Reshaping an antibody interface against a Dermacoccus DUF3515 family protein

A surface that mixes aliphatic side chains, charges and exposed backbone asks a binder to bury nonpolar groups without stranding polar ones. This site on a DUF3515 family protein from Dermacoccus posed that problem to an antibody Fv. Nothing was measured: every structure and outcome here came from computational prediction.

Target sequence: MGRRGLDSLWVMSARVALTLAGAATLALTACGDSPVAAKPAAQASSSECAAVAKSWPKTVAGLDSYPNSADSTTVHAWGKNADDALIARCGVTSPGPTSDACFSANDVDWVQIPVSGGTRYVTYGREPAIEVLVPSSANLDGTLLAAFAPAAKKIAQGPHRCS

Starting Fv: VH: DVKLVESGGGLVKLGGSLKLSCAASGFVFENFDLSWVRQTPEKRLELVAVIRVIYDTTYYPDTVKGRFTISRDNAQNTLYLQMSSLKSEDTALYYCARIGPGVFDALDYWGQGTTLTVSS VL: DVVMTQTPLSLPVSLGDQASISCRSSQSLPDDGGIGNFHWYLQKPGQSPKLLIYKASTRASGVPDRFSGSGSGTDFTLKISRVEAEDLGVYFCSQDNSDNTTFGGGTKLEIK

Structure prediction before any mutation:
């Protein structure tokens, strides 16, 4: 359960403060909130994910946007700290038939996949898919997925639905 | 069937480096926390490293912290252990092990192991 | 670190006997009913360890019901009601509370 090994916190030296005006971009990414670790998905460069990236919700479950390390607009995070942040990625492979729970939120179908330390939610019947990773420590459930419907609907629904 | 196959062990001199691999199949690799556990010549079991699904965060006991690095390649279903600054007490049989899902954090599947021998 | 102490170190038995193996932790482990971080493994001769019992008392898939686990807090017990030849090997307890897995030193179950 512990997260002591997550050393994403940047510590500014006292001397960096003297030149912050010219290096503000580097210093801000180093000095502010520690970004949550993330990587773009395999299909992140698709035209579908470019459209999704413009439609991420402003807030999710009352949480504001949070910085992440992916350097891609197709990855977005929400939270108050790096240990509890939700991460959404566009460009994962849509799930095939599965025994995992399948449900709808605002007319978007999702598969709920239990994983170590949390839950992955992946859009079903849309390719590429959107993944939302929710750590157990965030203490949130799948009702948060309603906020992702505008983003998910940028990707066309295929013939497969939850039923 | 879940299968974990370690490789890359061998004989290494004090202070040397070696990288172990673990090929996984039979489960959705990216959904599970994974670990390396070693068995010493005295037959004691010791956790070496953990890599978690959530954010790829890692854990190391103090005995190896700073010398060993666990990593995973989800596209290739492969877990790695990069070892450096090797000591005689690192001589052991190294197992790749899967951490059971959810709140059941038992090591539910183990590989056959690969042997590291550190010589002077 | 949480130190796990197993007794006995060696347990000679005749086939058909009951066997009992104890494991004591240096710190109390959580006892909240559904969350267990105490487990038992069996390492048969020439094999890697295999999960035997998880969450102190739940048998892993395929484990015969002659194996039972119990305990809470600092004291845990594994019992085998009728030892069979396939049960021989080294039994390890473990805990994974405090973000670090630690193992007992092992108990060798062997024929007398």
């Amino acid at each position: 359960m512990g997260r002591r090994g997550l050393d994403s916190l940047w510590v500014m030296s006292a001397r960096v403060a003297l030149t912050l005006a010219g290096a503000a971009t580097l210093a801000l990414t180093a000095c502010g909130d520690s970004p949550v670790a993330a990587k773009p998905a395999a299909q992140a460069s698709s035209s579908e994910c470019a459209a999704v990236a413009k439609s991420w919700p402003k807030t999710v479950a009352g949480l504001d946007s949070y910085p992440n390390s992916a350097d891609s607009t197709t990855v977005h995070a929400w939270g108050k700290n790096a240990d509890d942040a939700l991460i959404a990625r566009c460009g994962v492979t849509s799930p095939g038939p599965t025994s995992d729970a399948c449900f709808s939120a605002n007319d978007v179908d999702w598969v709920q996949i239990p994983v170590s330390g949390g839950t992955r939610y992946v859009t079903y019947g849309r390719e590429p898919a959107i993944e939302v990773l929710v750590p157990s420590s965030a203490n949130l459930d799948g009702t948060l997925l309603a906020a992702f419907a505008p983003a998910a609907k940028k990707i066309a629904q295929g013939p497969h639905r939850c039923s | 069937d879940v299968k974990l196959v370690e490789s890359g062990g061998g004989l290494v001199k004090l202070g040397g480096s070696l990288k172990l691999s673990c090929a996984a199949s039979g489960f959705v690799f990216e959904n599970f926390d994974l670990s390396w556990v070693r068995q010493t010549p005295e037959k004691r079991l010791e956790l070496v490293a953990v890599i978690r699904v959530i954010y790829d965060t890692t854990y190391y006991p103090d005995t190896v912290k700073g010398r060993f690095t666990i990593s995973r390649d989800n596209a290739q279903n492969t877990l790695y252990l990069q070892m450096s600054s090797l000591k005689s007490e690192d001589t052991a049989l190294y197992y790749c092990a899967r951490i059971g899902p959810g709140v059941f954090d038992a090591l539910d599947y183990w590989g056959q192991g690969t042997t590291l021998t550190v010589s002077s | 670190d949480v130190v796990m102490t197993q007794t006995p170190l060696s347990l000679p038995v005749s086939l058909g006997d009951q066997a009992s193996i104890s494991c004591r932790s240096s710190q109390s482990l959580p006892d909240d009913g559904g969350i267990g971080n105490f487990h038992w493994y069996l390492q048969k001769p020439g094999q890697s360890p295999k999960l035997l019992i998880y969450k102190a008392s739940t048998r892993a898939s395929g484990v015969p019901d002659r194996f039972s686990g119990s305990g809470s807090g600092t004291d845990f017990t594994l019992k085998i009601s009728r030892v069979e030849a396939e049960d021989l090997g080294v039994y390890f307890c473990s805990q994974d509370n405090s973000d670090n897995t630690t193992f007992g030193g092992g108990t060798k179950l062997e024929i007398k």

Residues are numbered sequentially along each chain, with antibody positions marked VH or VL. Initially, VH E30, N31 and D33 in CDR-H1 met target V115, S116 and R120. In CDR-H2, VH I54 lay against target G117, L133 and P135, and VH Y55 against target V36 and I87. Each mutant was compared with the parent sequence, the best design up to that point.

Our model estimated that VH E30D with Y55R greatly diminished binding. VH E30 had formed a salt bridge with target R120, while VH Y55 had also hydrogen-bonded to the target A85 backbone. The mutant had no reliable pose. Shortening the acid or placing a charge against aliphatic residues could each have been responsible.

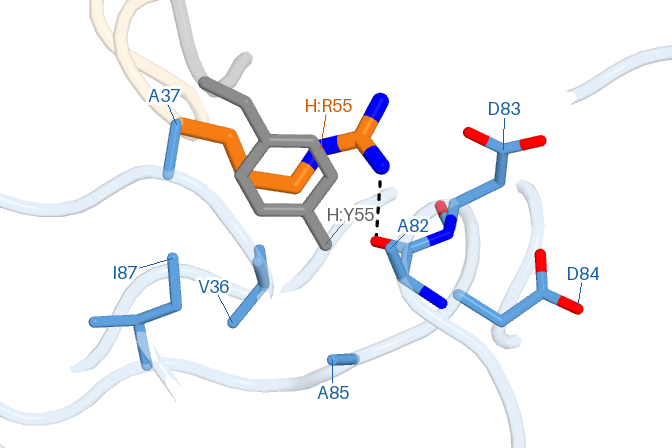
VH Y55R is shown near target V36, A85 and I87, with the old side chain gray, the new one orange and target residues blue. Only one of the repeated predictions is pictured each time, with dashes for its possible hydrogen bonds; only those that persist from model to model count as bonds in the text.

VH N31H with V53Y was predicted to make the antibody bind worse. Both original residues had rested on target V115, and VH N31 had hydrogen-bonded to target R120 and, backbone to backbone, to target S116. No dependable complex emerged, perhaps because two rings crowded that space.

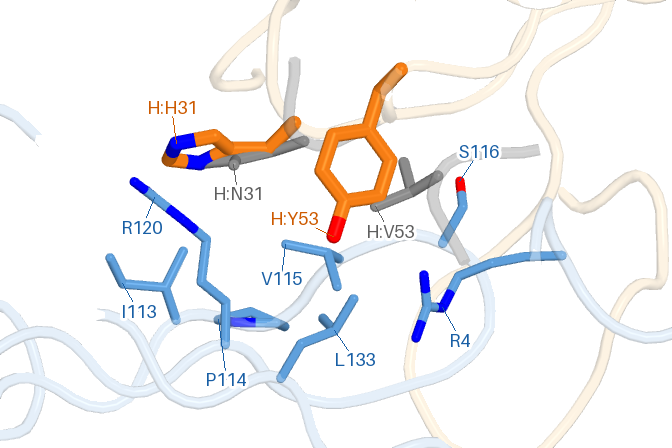
VH N31H and V53Y are shown near target V115, S116 and R120.

In the VH R52L and T58I mutant, the modelled interaction was greatly weakened. In CDR-H2, VH R52 had sat near the like charge of target R3, and VH T58 had made no steady contact. Removing a repulsion should help in principle, so the contacts did not explain why the pose became uncertain.

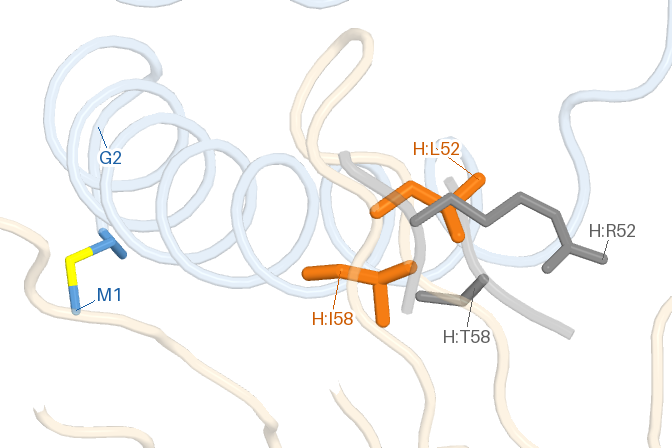
VH R52L and T58I are shown with target M1 and G2.

The takeaway for VH D33E with Y55P was that predicted binding deteriorated sharply. VH D33 had fitted against target S116 and shared a hydrogen bond involving backbone. Glutamate lengthened that side chain, while proline removed the tyrosine ring and constrained CDR-H2. Either might explain the lack of a settled pose.

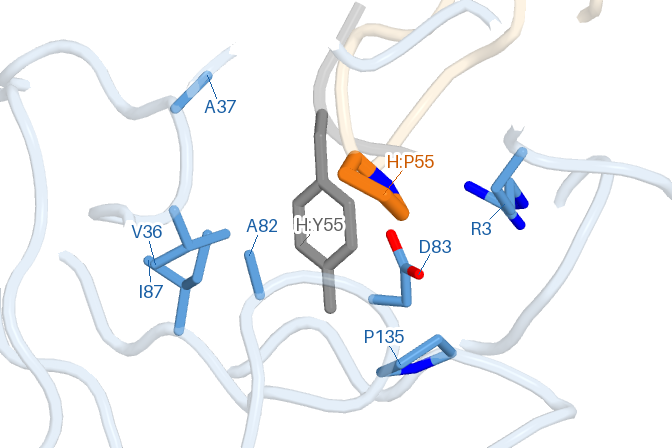
VH Y55P, laid onto the parent's pose, is shown near target V36, D83 and I87.

For VH Y55F with D56Y, the computed affinity declined steeply. Phenylalanine kept the ring but lacked the hydroxyl that probably bonded to target A85. The second swap replaced a salt bridge partner of target K39 with a bulky aromatic. The mutant could not be placed confidently, and the two effects could not be separated.

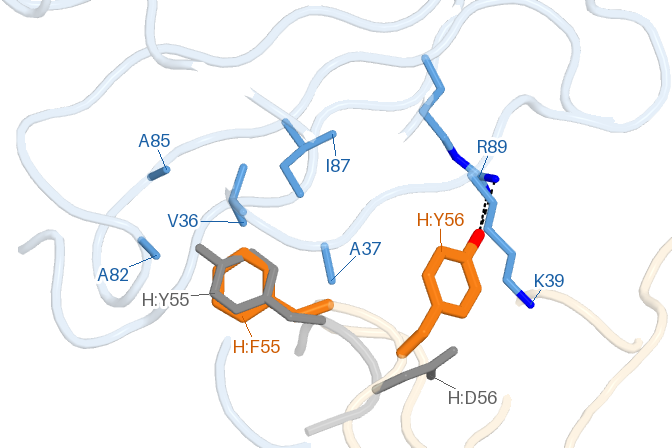
VH Y55F and D56Y are shown near target V36, K39, A85 and I87.

The VH Y55S and T57S mutant was predicted to bind about as tightly as the parent sequence. The tyrosine's contacts gave way to a main-chain hydrogen bond between VH S55 and target A37, which VH S57 also grazed. The pose shifted, bringing VH I54 onto target G118 and VH D56 onto target A37. These gains may have offset the lost ring, but the swaps were not kept.

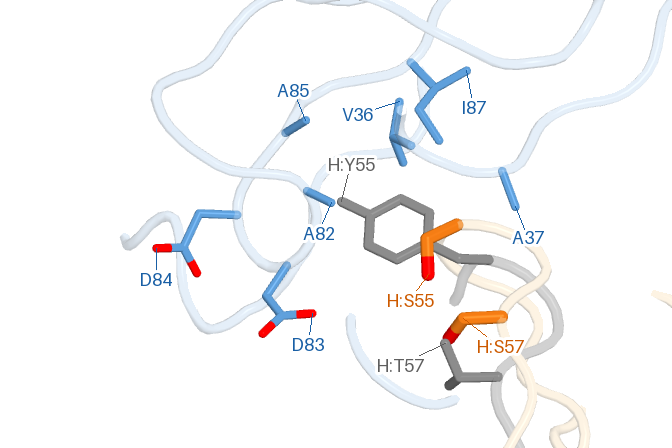
VH Y55S and T57S are shown near target V36, A37 and I87.

The model estimated that VH N31T with G100L reduced binding. Threonine lacked the amide that had likely reached target R120, and leucine added bulk in CDR-H3, where glycine had just brushed target S116. No trustworthy pose remained, so crowding was only a possible explanation.

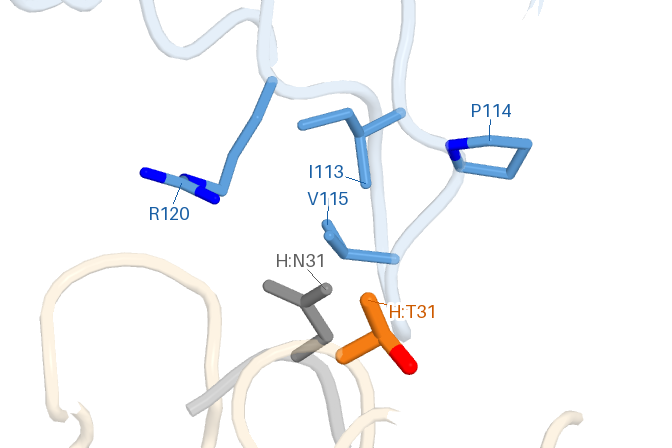
VH N31T is shown near target P114, V115 and R120.

VH N31V with T57W was expected to make the antibody bind far worse. Valine offered no side-chain hydrogen bond to target R120, and tryptophan greatly enlarged a CDR-H2 position that had lacked steady target contact. Either could have left the binding geometry unresolved.

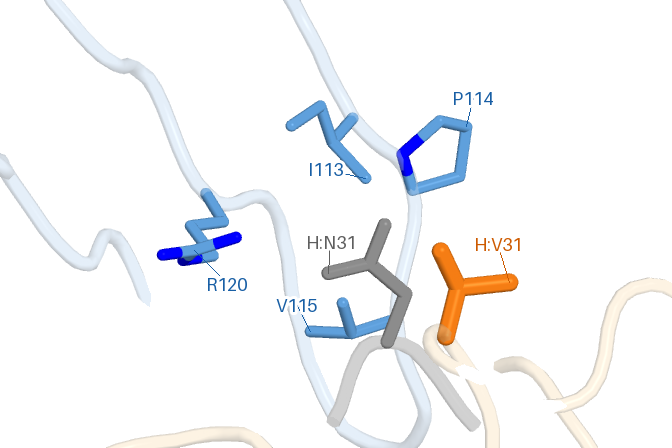
VH N31V is shown near target I113, V115 and R120.

In the VH E30R and N31Y mutant, the predicted interaction was much weaker. Both original residues had engaged target R120. One swap turned an opposite charge into a like one, and the other put a large ring beside target V115. Repulsion or crowding was plausible, though no convincing pose was available to inspect.

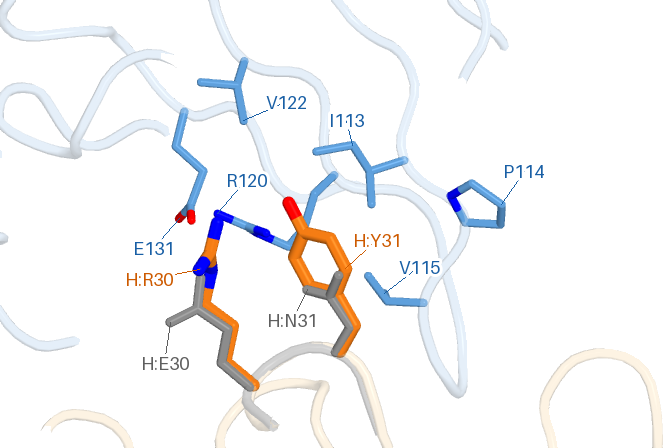
VH E30R and N31Y, laid onto the parent's pose, are shown near target V115, R120 and E131.

For VH N31W with F32S, the upshot was a large fall in predicted binding, without a well-defined complex. Tryptophan may have been too large beside target V115. VH F32 had only skimmed target S116, but its ring may have supported CDR-H1 from within.

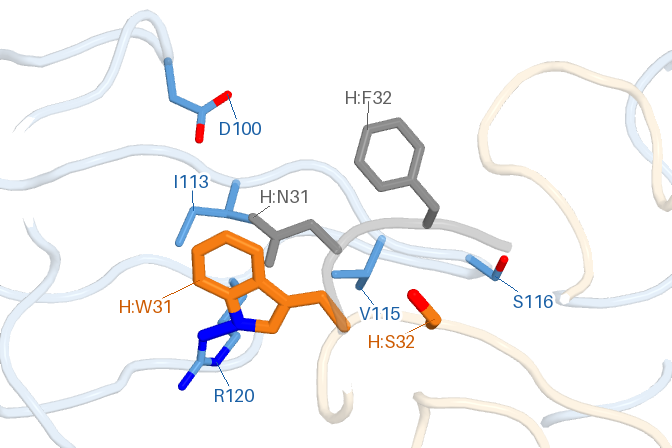
VH N31W and F32S are shown near target V115, S116 and R120.

For VH P101L with VL T58N, the computed affinity improved. In CDR-H3, proline had scarcely reached target S116, whereas leucine packed against both target V115 and S116. VL position 58, in CDR-L2, made no steady contact in either form. Added nonpolar packing was therefore the likelier cause, although it was not tested alone. This mutant became the parent sequence.

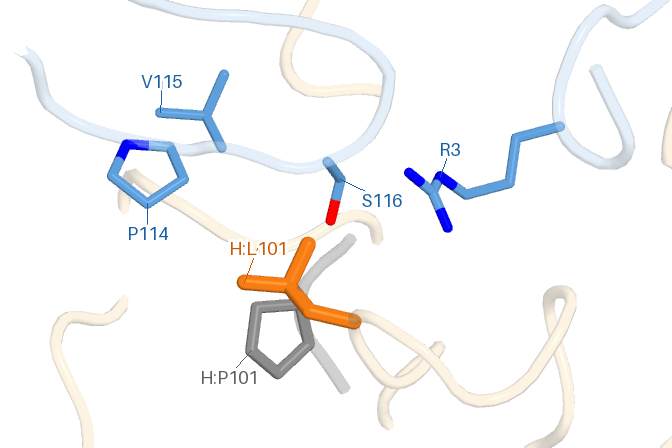
VH P101L is shown near target P114, V115 and S116.

The VH Y55R and D105T mutant was predicted to bind far less tightly than its parent. VH R55 still touched target V36 and D83, but lost target I87 and hydrogen-bonded to the backbone of target D83 instead of A85. In CDR-H3, VH T105 gave up the aspartate's salt bridge to target R3.

The pose shifted. VH I54 gained target V115 and G118, and VH I99 gained a backbone hydrogen bond with target S116. However, VH N31 lost its bond to target R120 and VH L101 left target S116, and the new contacts apparently did not compensate.

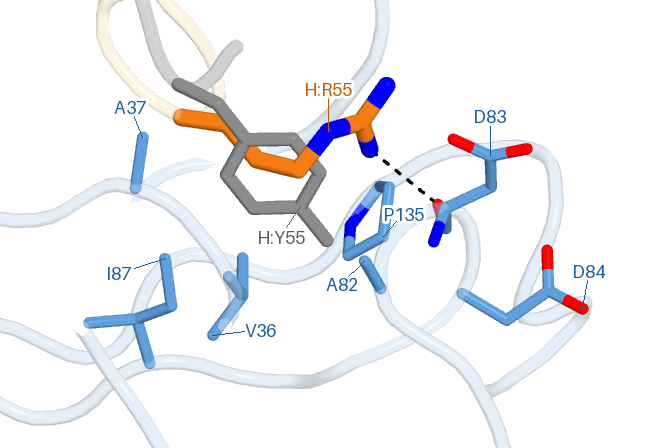
VH Y55R is shown near target V36, D83 and I87.

Our model estimated that VH Y55N with VL G33Y severely diminished binding, leaving no credible pose. Asparagine probably could not span the tyrosine's contacts with target V36, D83 and I87. Yet the smaller serine had been tolerated in another pairing, so the new ring in CDR-L1, at a position without steady target contact, may also have mattered.

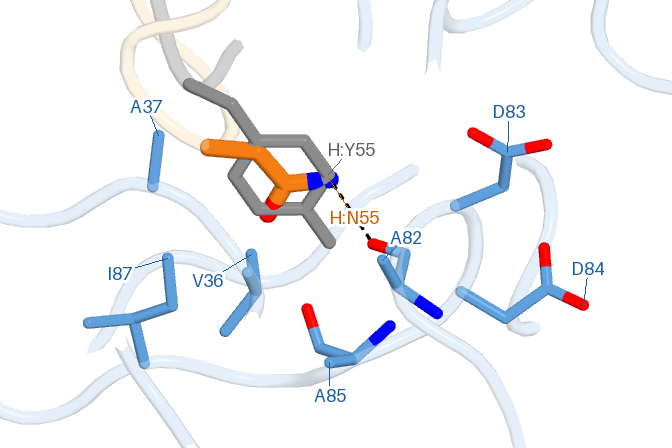
VH Y55N is shown near target V36, A85 and I87.

VH D56G with D105G was predicted to make the antibody bind better. The aspartates had formed salt bridges with target K39 and R3, respectively. Neither glycine kept steady contact, and the pose shifted. The contacts did not explain the gain, though exposed salt bridges often contribute little, and glycine may have let the loops settle differently. Both swaps entered the parent sequence.

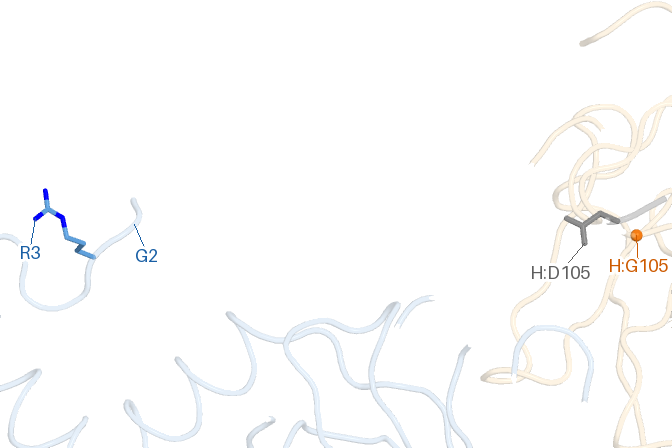
VH D105G is shown with target G2 and R3.

In the mutant combining VH F32H, I99V, V103S and A106P, the modelled interaction was strengthened. VH H32 still only brushed target S116, VH S103 newly grazed target S136, and VH P106 stayed clear of the target. VH V99 and G100 gained backbone hydrogen bonds with target S116, and VH G102 paired its backbone with that of target V115. VH L101 traded packing on target S116 for P114. Together the swaps seemed to seat CDR-H3 more closely, though none could be credited individually. All were kept.

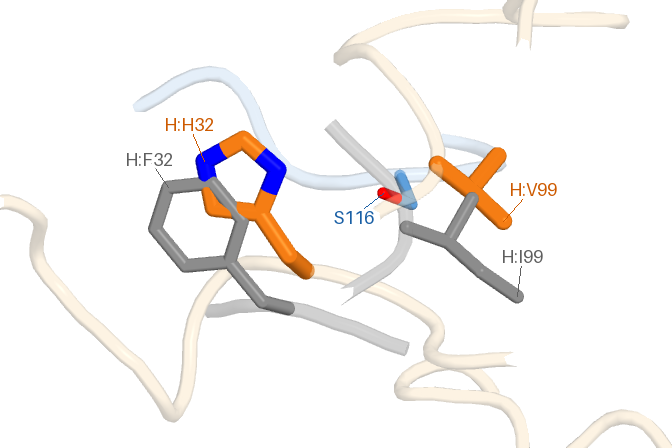
VH I99V and F32H are shown with target S116.

That mutant was the best design overall, with a confidently modelled interface and predicted binding far better than at the start. It carried VH F32H, D56G, I99V, P101L, V103S, D105G and A106P, along with VL T58N.

Final Fv: VH: DVKLVESGGGLVKLGGSLKLSCAASGFVFENHDLSWVRQTPEKRLELVAVIRVIYGTTYYPDTVKGRFTISRDNAQNTLYLQMSSLKSEDTALYYCARVGLGSFGPLDYWGQGTTLTVSS VL: DVVMTQTPLSLPVSLGDQASISCRSSQSLPDDGGIGNFHWYLQKPGQSPKLLIYKASNRASGVPDRFSGSGSGTDFTLKISRVEAEDLGVYFCSQDNSDNTTFGGGTKLEIK

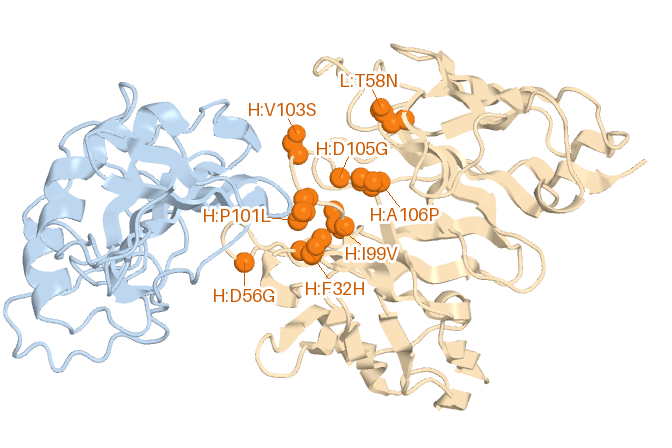
The whole final complex is shown with the target pale blue, the binder pale orange and side chains that differ from the start as orange spheres.

The predictions favored a binder that met target V115, S116 and G117 with hydrogen bonds involving backbone, through VH N31, D33, V99, G100 and G102. Around these they favored aliphatic packing: VH V53 on target V115, VH L101 on target P114 and V115, and VH I54 on target G117, L133 and P135. Tyrosine suited VH position 55, covering target V36, D83 and I87 while bonding to the A85 backbone, although serine was tolerated in a shifted pose.

Salt bridges to target K39 and R3 appeared dispensable, and the final interface did not feature the early bonds to target R120. The predictions argued against replacing the compact, polar VH N31, especially with a bulky ring, and against arginine or proline at VH position 55. Because every mutant combined swaps, these cautions remain inferences about the individual positions.